Substitutions in a helical minibinder against a halobacterial toxin

The starting design is a 77-residue minibinder that meets its target with two helices. The target is a PemK-like, MazF-like toxin of a type II toxin-antitoxin system from Halobacteria, and the sequence shown may be just one domain of it.

Target sequence: MTRGQLPNRIRRGDVVWVEDPFGFDASDGTDDPDDHPYVIISTDAHPFHGTEYLAMLITTTERDEAIGVQDTDWEYGSLSKPSYISPWTVVTVKDSALFGYQGQLEPIVVDTAVEQLPPYVGL

Starting design: NLSASQKAALLARALFKFIYKKAQKLYAEYIKEIKESGGGELSEEEIKKEVKKIVREELKTLKENAKKAVEEVKKSN

Folding the sequences together gives this model.
Amino acid sequence: MTRGQLPNRIRRGDVVWVEDPFGFDASDGTDDPDDHPYVIISTDAHPFHGTEYLAMLITTTERDEAIGVQDTDWEYGSLSKPSYISPWTVVTVKDSALFGYQGQLEPIVVDTAVEQLPPYVGL
Amino acid sequence: NLSASQKAALLARALFKFIYKKAQKLYAEYIKEIKESGGGELSEEEIKKEVKKIVREELKTLKENAKKAVEEVKKSN
Repeated sequence: MTRGQLPNRIRRGDVVWVEDPFGFDASDGTDDPDDHPYVIISTDAHPFHGTEYLAMLITTTERDEAIGVQDTDWEYGSLSKPSYISPWTVVTVKDSALFGYQGQLEPIVVDTAVEQLPPYVGL
Repeated sequence: NLSASQKAALLARALFKFIYKKAQKLYAEYIKEIKESGGGELSEEEIKKEVKKIVREELKTLKENAKKAVEEVKKSN
């Protein structure tokens, strides 16, 4: 709920807020971009780590395919509404587009979300 | 008709979901046990922190076994 100051170093499992000038839900005719938090899933192995990250979308929409974030999944922080990681919604986020810090998720939930992805891309 | 790599990926998907569900079940059980045995002396935050440590240790071997099983499938064929 409360957004904090970004840490100096973004790490896998960090939940961040990202500027999205187009928004996923603008289809209802409004120009308001939807703010969604994203969980960082990439590590230092990313070729542009520090400037770019891979992240998965977090929403309030429950789906069987999504990974529900539990209270115990937070190392730090929390979200006030029931929240779900969407493993099929992977984006590159620029470090310069990050504007808020929500906390960090435990490795197990991030690992679980990431392991949903390979079959979606034919692995 | 799946490749060994594809089979390994599907196995990893299933095993990690299983481990995650087990983690949540263990967390709920240990919080309950601590509260029933006198956990009223500890704050909610202290209970959660202690339970997270216990659950992480219990799942350590299970995670390593899952990784080994996935690697064995990946090496098949």

Binder helix 1 runs from Q6 and L10, near the target's P119 and L123, past F16 and Y20 on the target helix spanning I108 to Q116, to Q24 and Y27 beside the target's T72. Binder helix 2 offers K48, K52 and R56 to the target's acidic D71, E75 and E106. All structures and binding effects here are computed, not measured, and may be mistaken. Each mutant is compared with the baseline, the best design so far.

1. Y27->L, in helix 1, leaves predicted binding about unchanged. The tyrosine rests against the target's T72, whereas leucine only grazes it. The aromatic ring apparently contributes little, and the baseline keeps Y27.

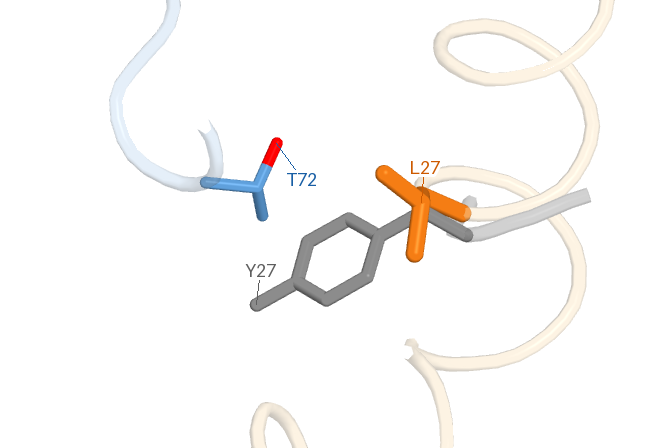
Y27->L beside T72, with the old side chain in gray, the new one in orange and target residues in blue. Dashes in these pictures mark polar contacts in a single prediction; the text counts only contacts that most of the models share.

2. R56->E, in helix 2, is a large predicted loss and is dropped. Arginine forms salt bridges with the target's E75 and E106, while the mutant cannot be placed on the target with confidence. Putting a negative charge between two glutamates probably turns attraction into repulsion.

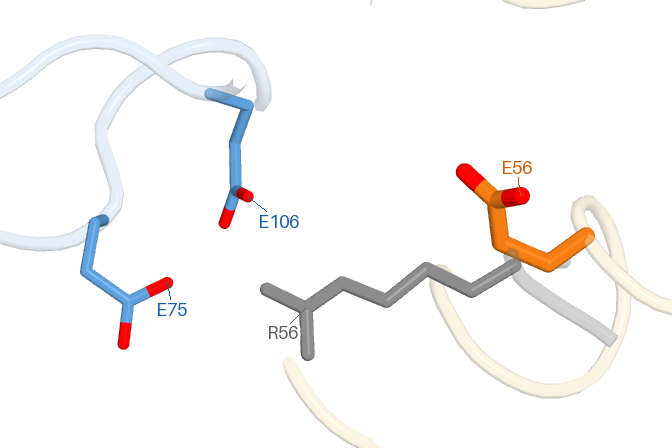
R56->E with the target's E75 and E106.

3. A12->K, in helix 1, is predicted to be very harmful. Alanine only brushes the target's E115, and a lysine might seem a natural partner for that acid. The mutant yields no reliable bound model, however, so there are no contacts to explain the result. A12 stays.

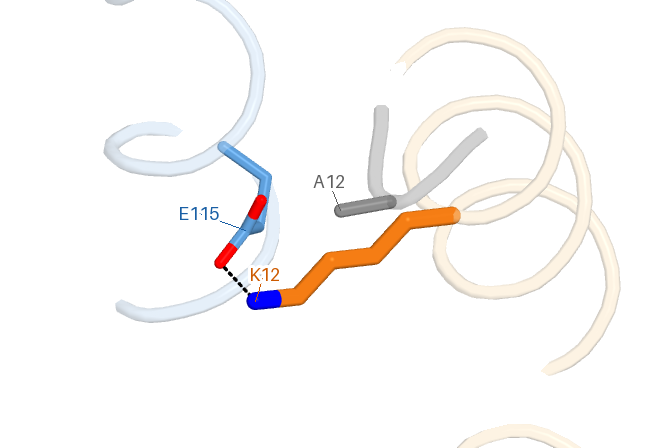
A12->K with the target's E115.

4. A9->S, in helix 1, is a predicted gain and becomes the baseline. Alanine makes only glancing contact with the target's P118, P119 and L123. Serine sits against P119 and hydrogen-bonds to the backbone of L123, while binder K52 gains contact with the target's E106. The likely benefit is a polar bond added with very little bulk.

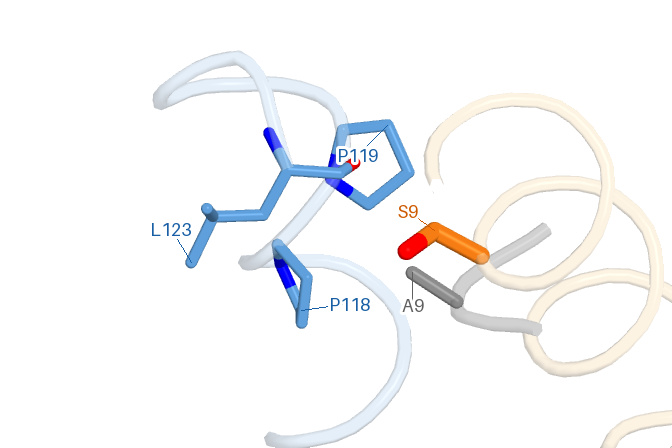
A9->S with the target's P118, P119 and L123.

5. With R13->A, in helix 1, predicted binding is improved, and the substitution is carried forward. Arginine hydrogen-bonds to the backbone and side chain of the target's Q116 and also touches P119 and Y120. Alanine keeps only Q116, through direct contact and a hydrogen bond from its own backbone. Having fewer contacts does not explain a gain, but a small residue that favors helices may let this stretch settle more comfortably.

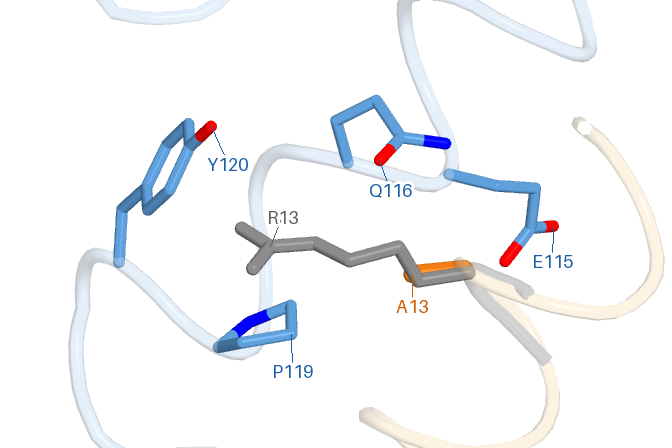
R13->A with the target's E115, Q116, P119 and Y120.

6. L26->K, in helix 1, is inferior by the score and is not kept. Neither side chain makes lasting contact with the target, so the interface offers no explanation. Leucine may help support the binder's own fold.

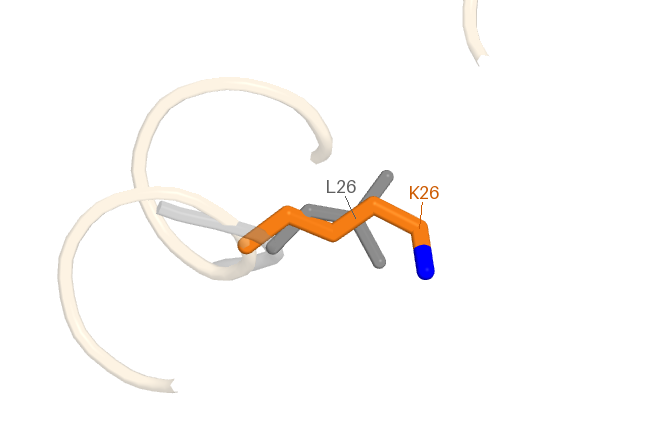
L26->K, with no target residue near enough to be drawn.

7. R56->K is expected to reduce affinity, so arginine stays. Lysine preserves the charge but holds neither of the salt bridges to the target's E75 and E106, and binder K63 also loses its bridge to the target's D111. Together with the glutamate mutant, this suggests that the site needs both positive charge and the reach of arginine's broad guanidinium group.

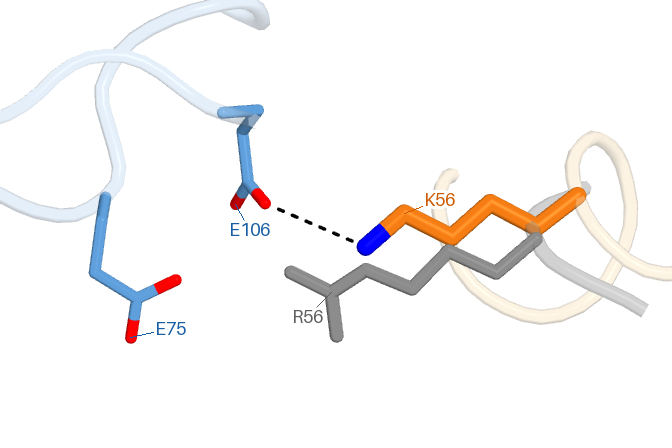
R56->K with the target's E75 and E106.

8. S9->K brings a large predicted loss, and the baseline retains serine. Lysine lies against the target's P118, P119 and L123 but gives up the hydrogen bond to the L123 backbone. A new bond from binder Q24 to the target's D73 does not compensate. Since both alanine and serine fare better, a long, charged side chain seems ill suited to this largely nonpolar spot.

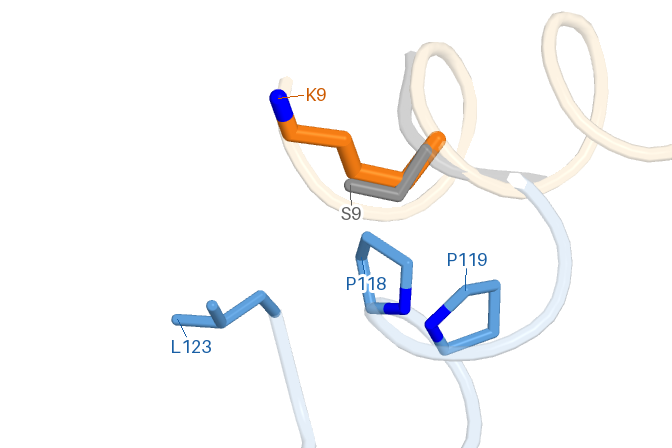
S9->K with the target's P118, P119 and L123.

9. Y20->L, in helix 1, is expected to enhance affinity and joins the baseline. Tyrosine touches the target's I67, I108, V109 and T112 and hydrogen-bonds to D73 and the G68 backbone. Leucine keeps just I108, V109 and T112. Meanwhile binder F16 and I19 both gain contact with I108, and binder Q24 bonds to D73. The smaller side chain plausibly lets its neighbors close around the hydrophobic patch while glutamine serves the aspartate.

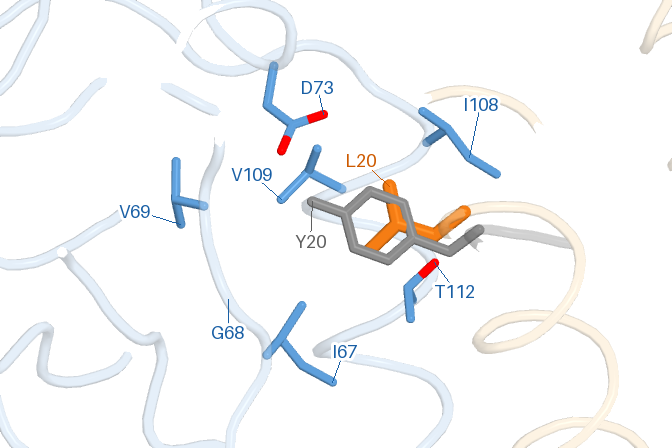
Y20->L with target residues including G68, D73, I108, V109 and T112.

10. K63->H, in helix 2, is predicted to be harmful and is set aside. Lysine touches the target's I108 and forms a salt bridge with D111, but the shorter, mostly uncharged histidine keeps only I108. Binder F16 and I19 also lose I108, and binder K17 loses the target's Q116. The cost may reflect this wider loosening as well as the missing bridge.

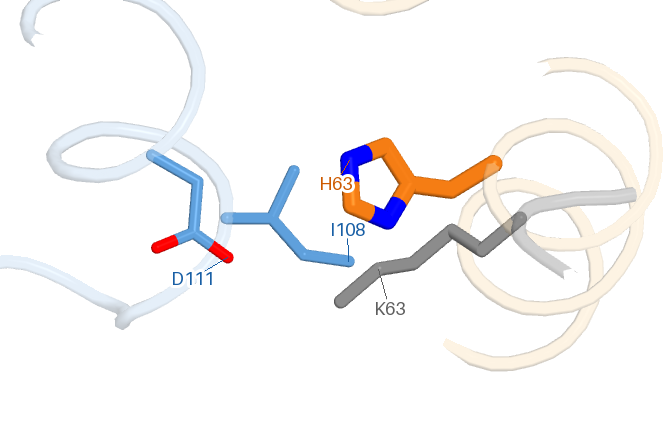
K63->H with the target's I108 and D111.

11. A12->K, made again on the present baseline, is predicted to be harmless. Where alanine hardly reaches the target's E115, lysine now lies against it and forms a salt bridge, while binder K48 loses its bridge to the target's D71. With no net gain, A12 stays. The contrast with mutant 3 shows that background matters. Removal of the neighboring positive R13 may be the reason, although positions 9 and 20 have changed too.

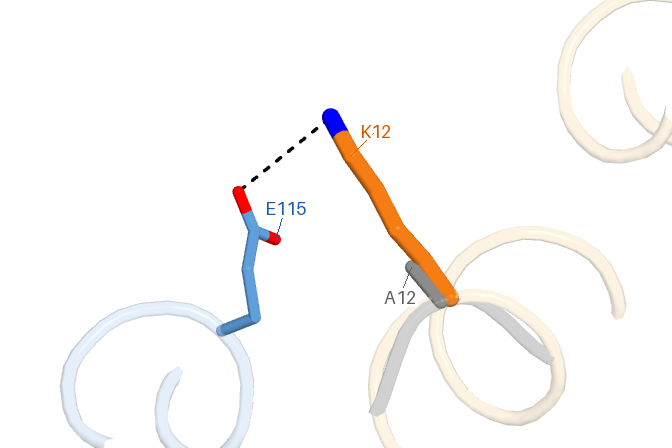
A12->K with the target's E115.

12. For S5->Q, near the start of helix 1, predicted binding is essentially unchanged. Both residues only skim the target's L123, so the longer side chain finds no new partner at this edge of the interface. The baseline keeps serine.

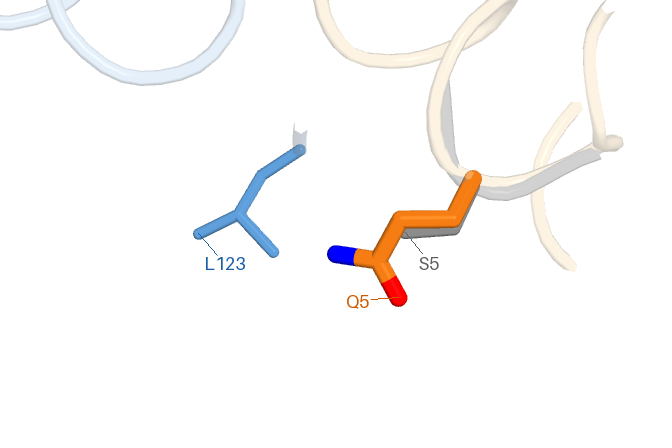
S5->Q with the target's L123.

13. Y27->V is about level by the score and is not adopted. Valine touches the target's T72, as tyrosine does. Binder F16 and I19 lose the target's I108 and binder K63 loses its bridge to D111, with no clear penalty. Those contacts alone are therefore unlikely to account for the result of mutant 10.

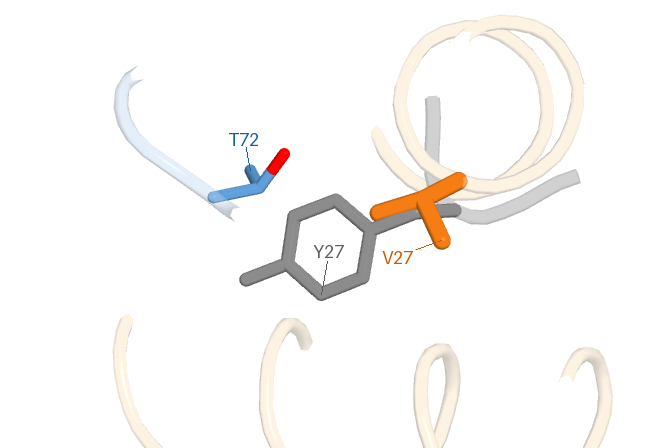
Y27->V with the target's T72.

14. F16->Y, in helix 1, is predicted to be neutral, and phenylalanine stays. Both rings lie against the target's D111, T112 and E115, and both residues bond to T112 through their backbone. Tyrosine gives up I108, and the bridge from binder K63 to D111 lapses. The added hydroxyl seems to be tolerated but finds no partner on the target.

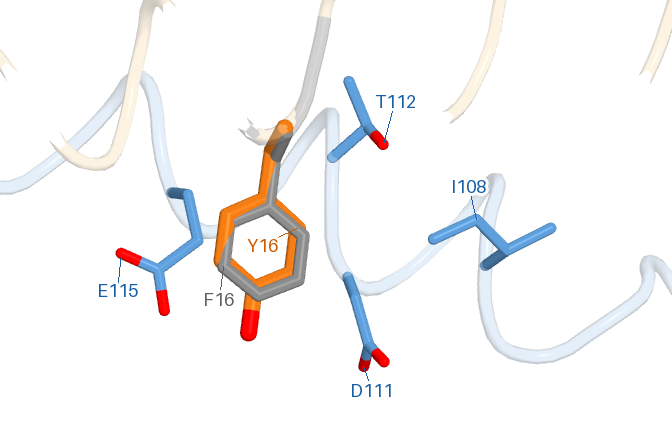
F16->Y with the target's I108, D111, T112 and E115.

15. Y27->R is superior by the score and becomes the baseline. Arginine keeps tyrosine's contact with the target's T72, adds a hydrogen bond to that residue's backbone, and forms salt bridges with D73 and E106. Binder K52 loses its own bridge to E106. Tyrosine, leucine and valine are roughly equivalent here, so the gain probably comes from carrying a positive charge to acids that none of them can pair with.

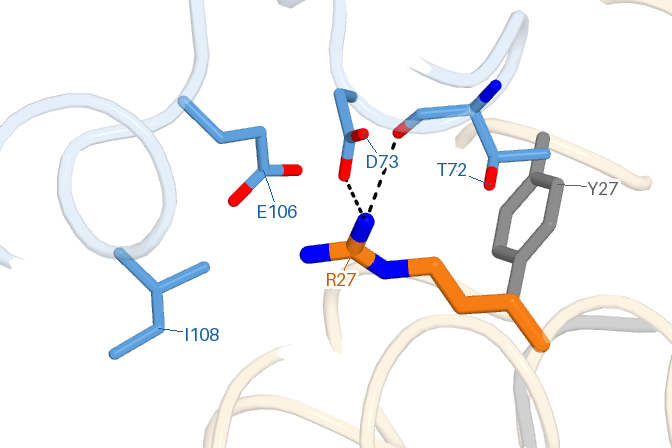
Y27->R with the target's T72, D73, E106 and I108.

16. K52->E, in helix 2, is expected to reduce affinity sharply and is dropped. Lysine hydrogen-bonds to the backbone of the target's W74 and touches E106. Glutamate loses that bond and puts a negative charge beside E106. Binder R27, K48 and K63 also lose their bridges to the target's E106, D71 and D111, respectively. Repulsion likely unsettles the wider network, so the charge at 52 appears to matter even when it forms no salt bridge itself.

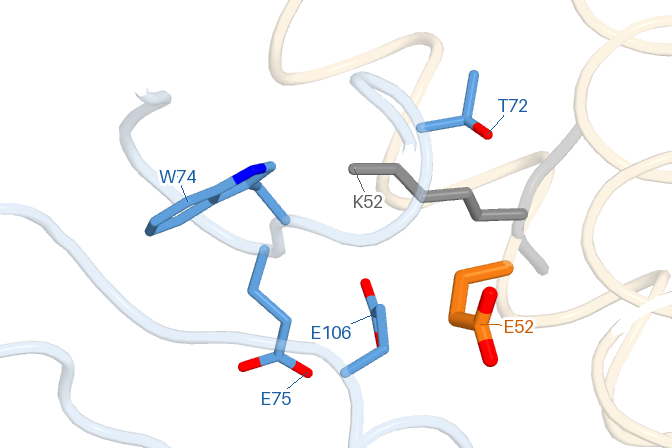
K52->E with the target's T72, W74, E75 and E106.

17. I19->T, in helix 1, gives neither a clear predicted gain nor a loss, and I19 stays. Isoleucine rests on the target's I108, which the smaller, more polar threonine scarcely reaches. Binder K52 regains its bridge to E106, while binder F16, R56 and K63 lose their links to the target's I108, E75 and D111, respectively. Position 19 appears to be a minor contributor.

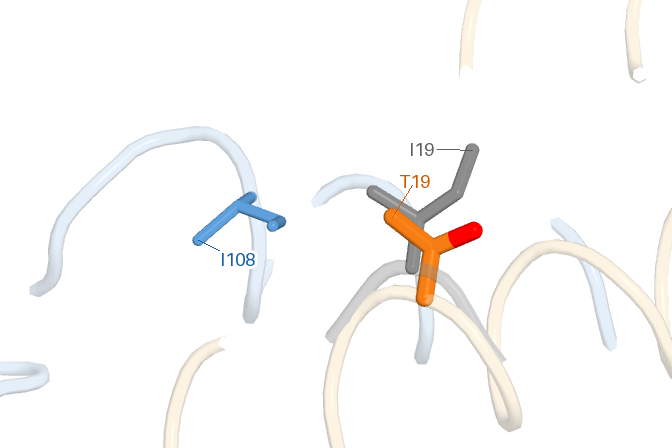
I19->T with the target's I108.

The best design overall is mutant 15, which combines A9->S, R13->A, Y20->L and Y27->R. It has a confidently modelled interface and is far superior to the starting design by the score.

Final design: NLSASQKASLLAAALFKFILKKAQKLRAEYIKEIKESGGGELSEEEIKKEVKKIVREELKTLKENAKKAVEEVKKSN

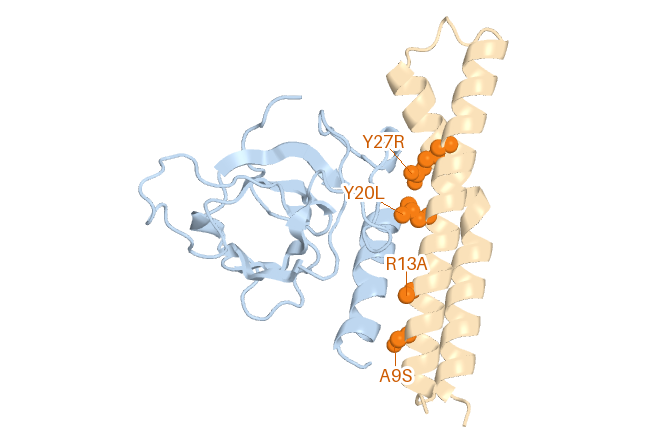
The whole final complex, with the target in pale blue, the binder in pale orange and the side chains that differ from the start as orange spheres.

The predictions favor a binder that keeps side chains compact along the target's helix and brings positive charge to its acidic patch. On binder helix 1, that means serine at 9 to bond with the target's L123 backbone, alanine at 13 against Q116, and leucine at 20 on I108, V109 and T112. Either aromatic ring tried at 16 suits the surface around T112 and E115. For the acidic patch, the predictions favor arginine at binder position 27 for D73 and E106, arginine at 56 for E75 and E106, and lysine at 52 by the W74 backbone. Lysine is also preferred to histidine at 63, near the target's D111.

Binder positions 5 and 19 tolerate the substitutions tried, while lysine at 12 depends on the background and brings no predicted gain. The predictions most strongly disfavor glutamate at 52 or 56 and lysine at 9. They also argue against lysine at 56 or 26, and against keeping the bulky R13 and Y20 simply because they touch more of the target.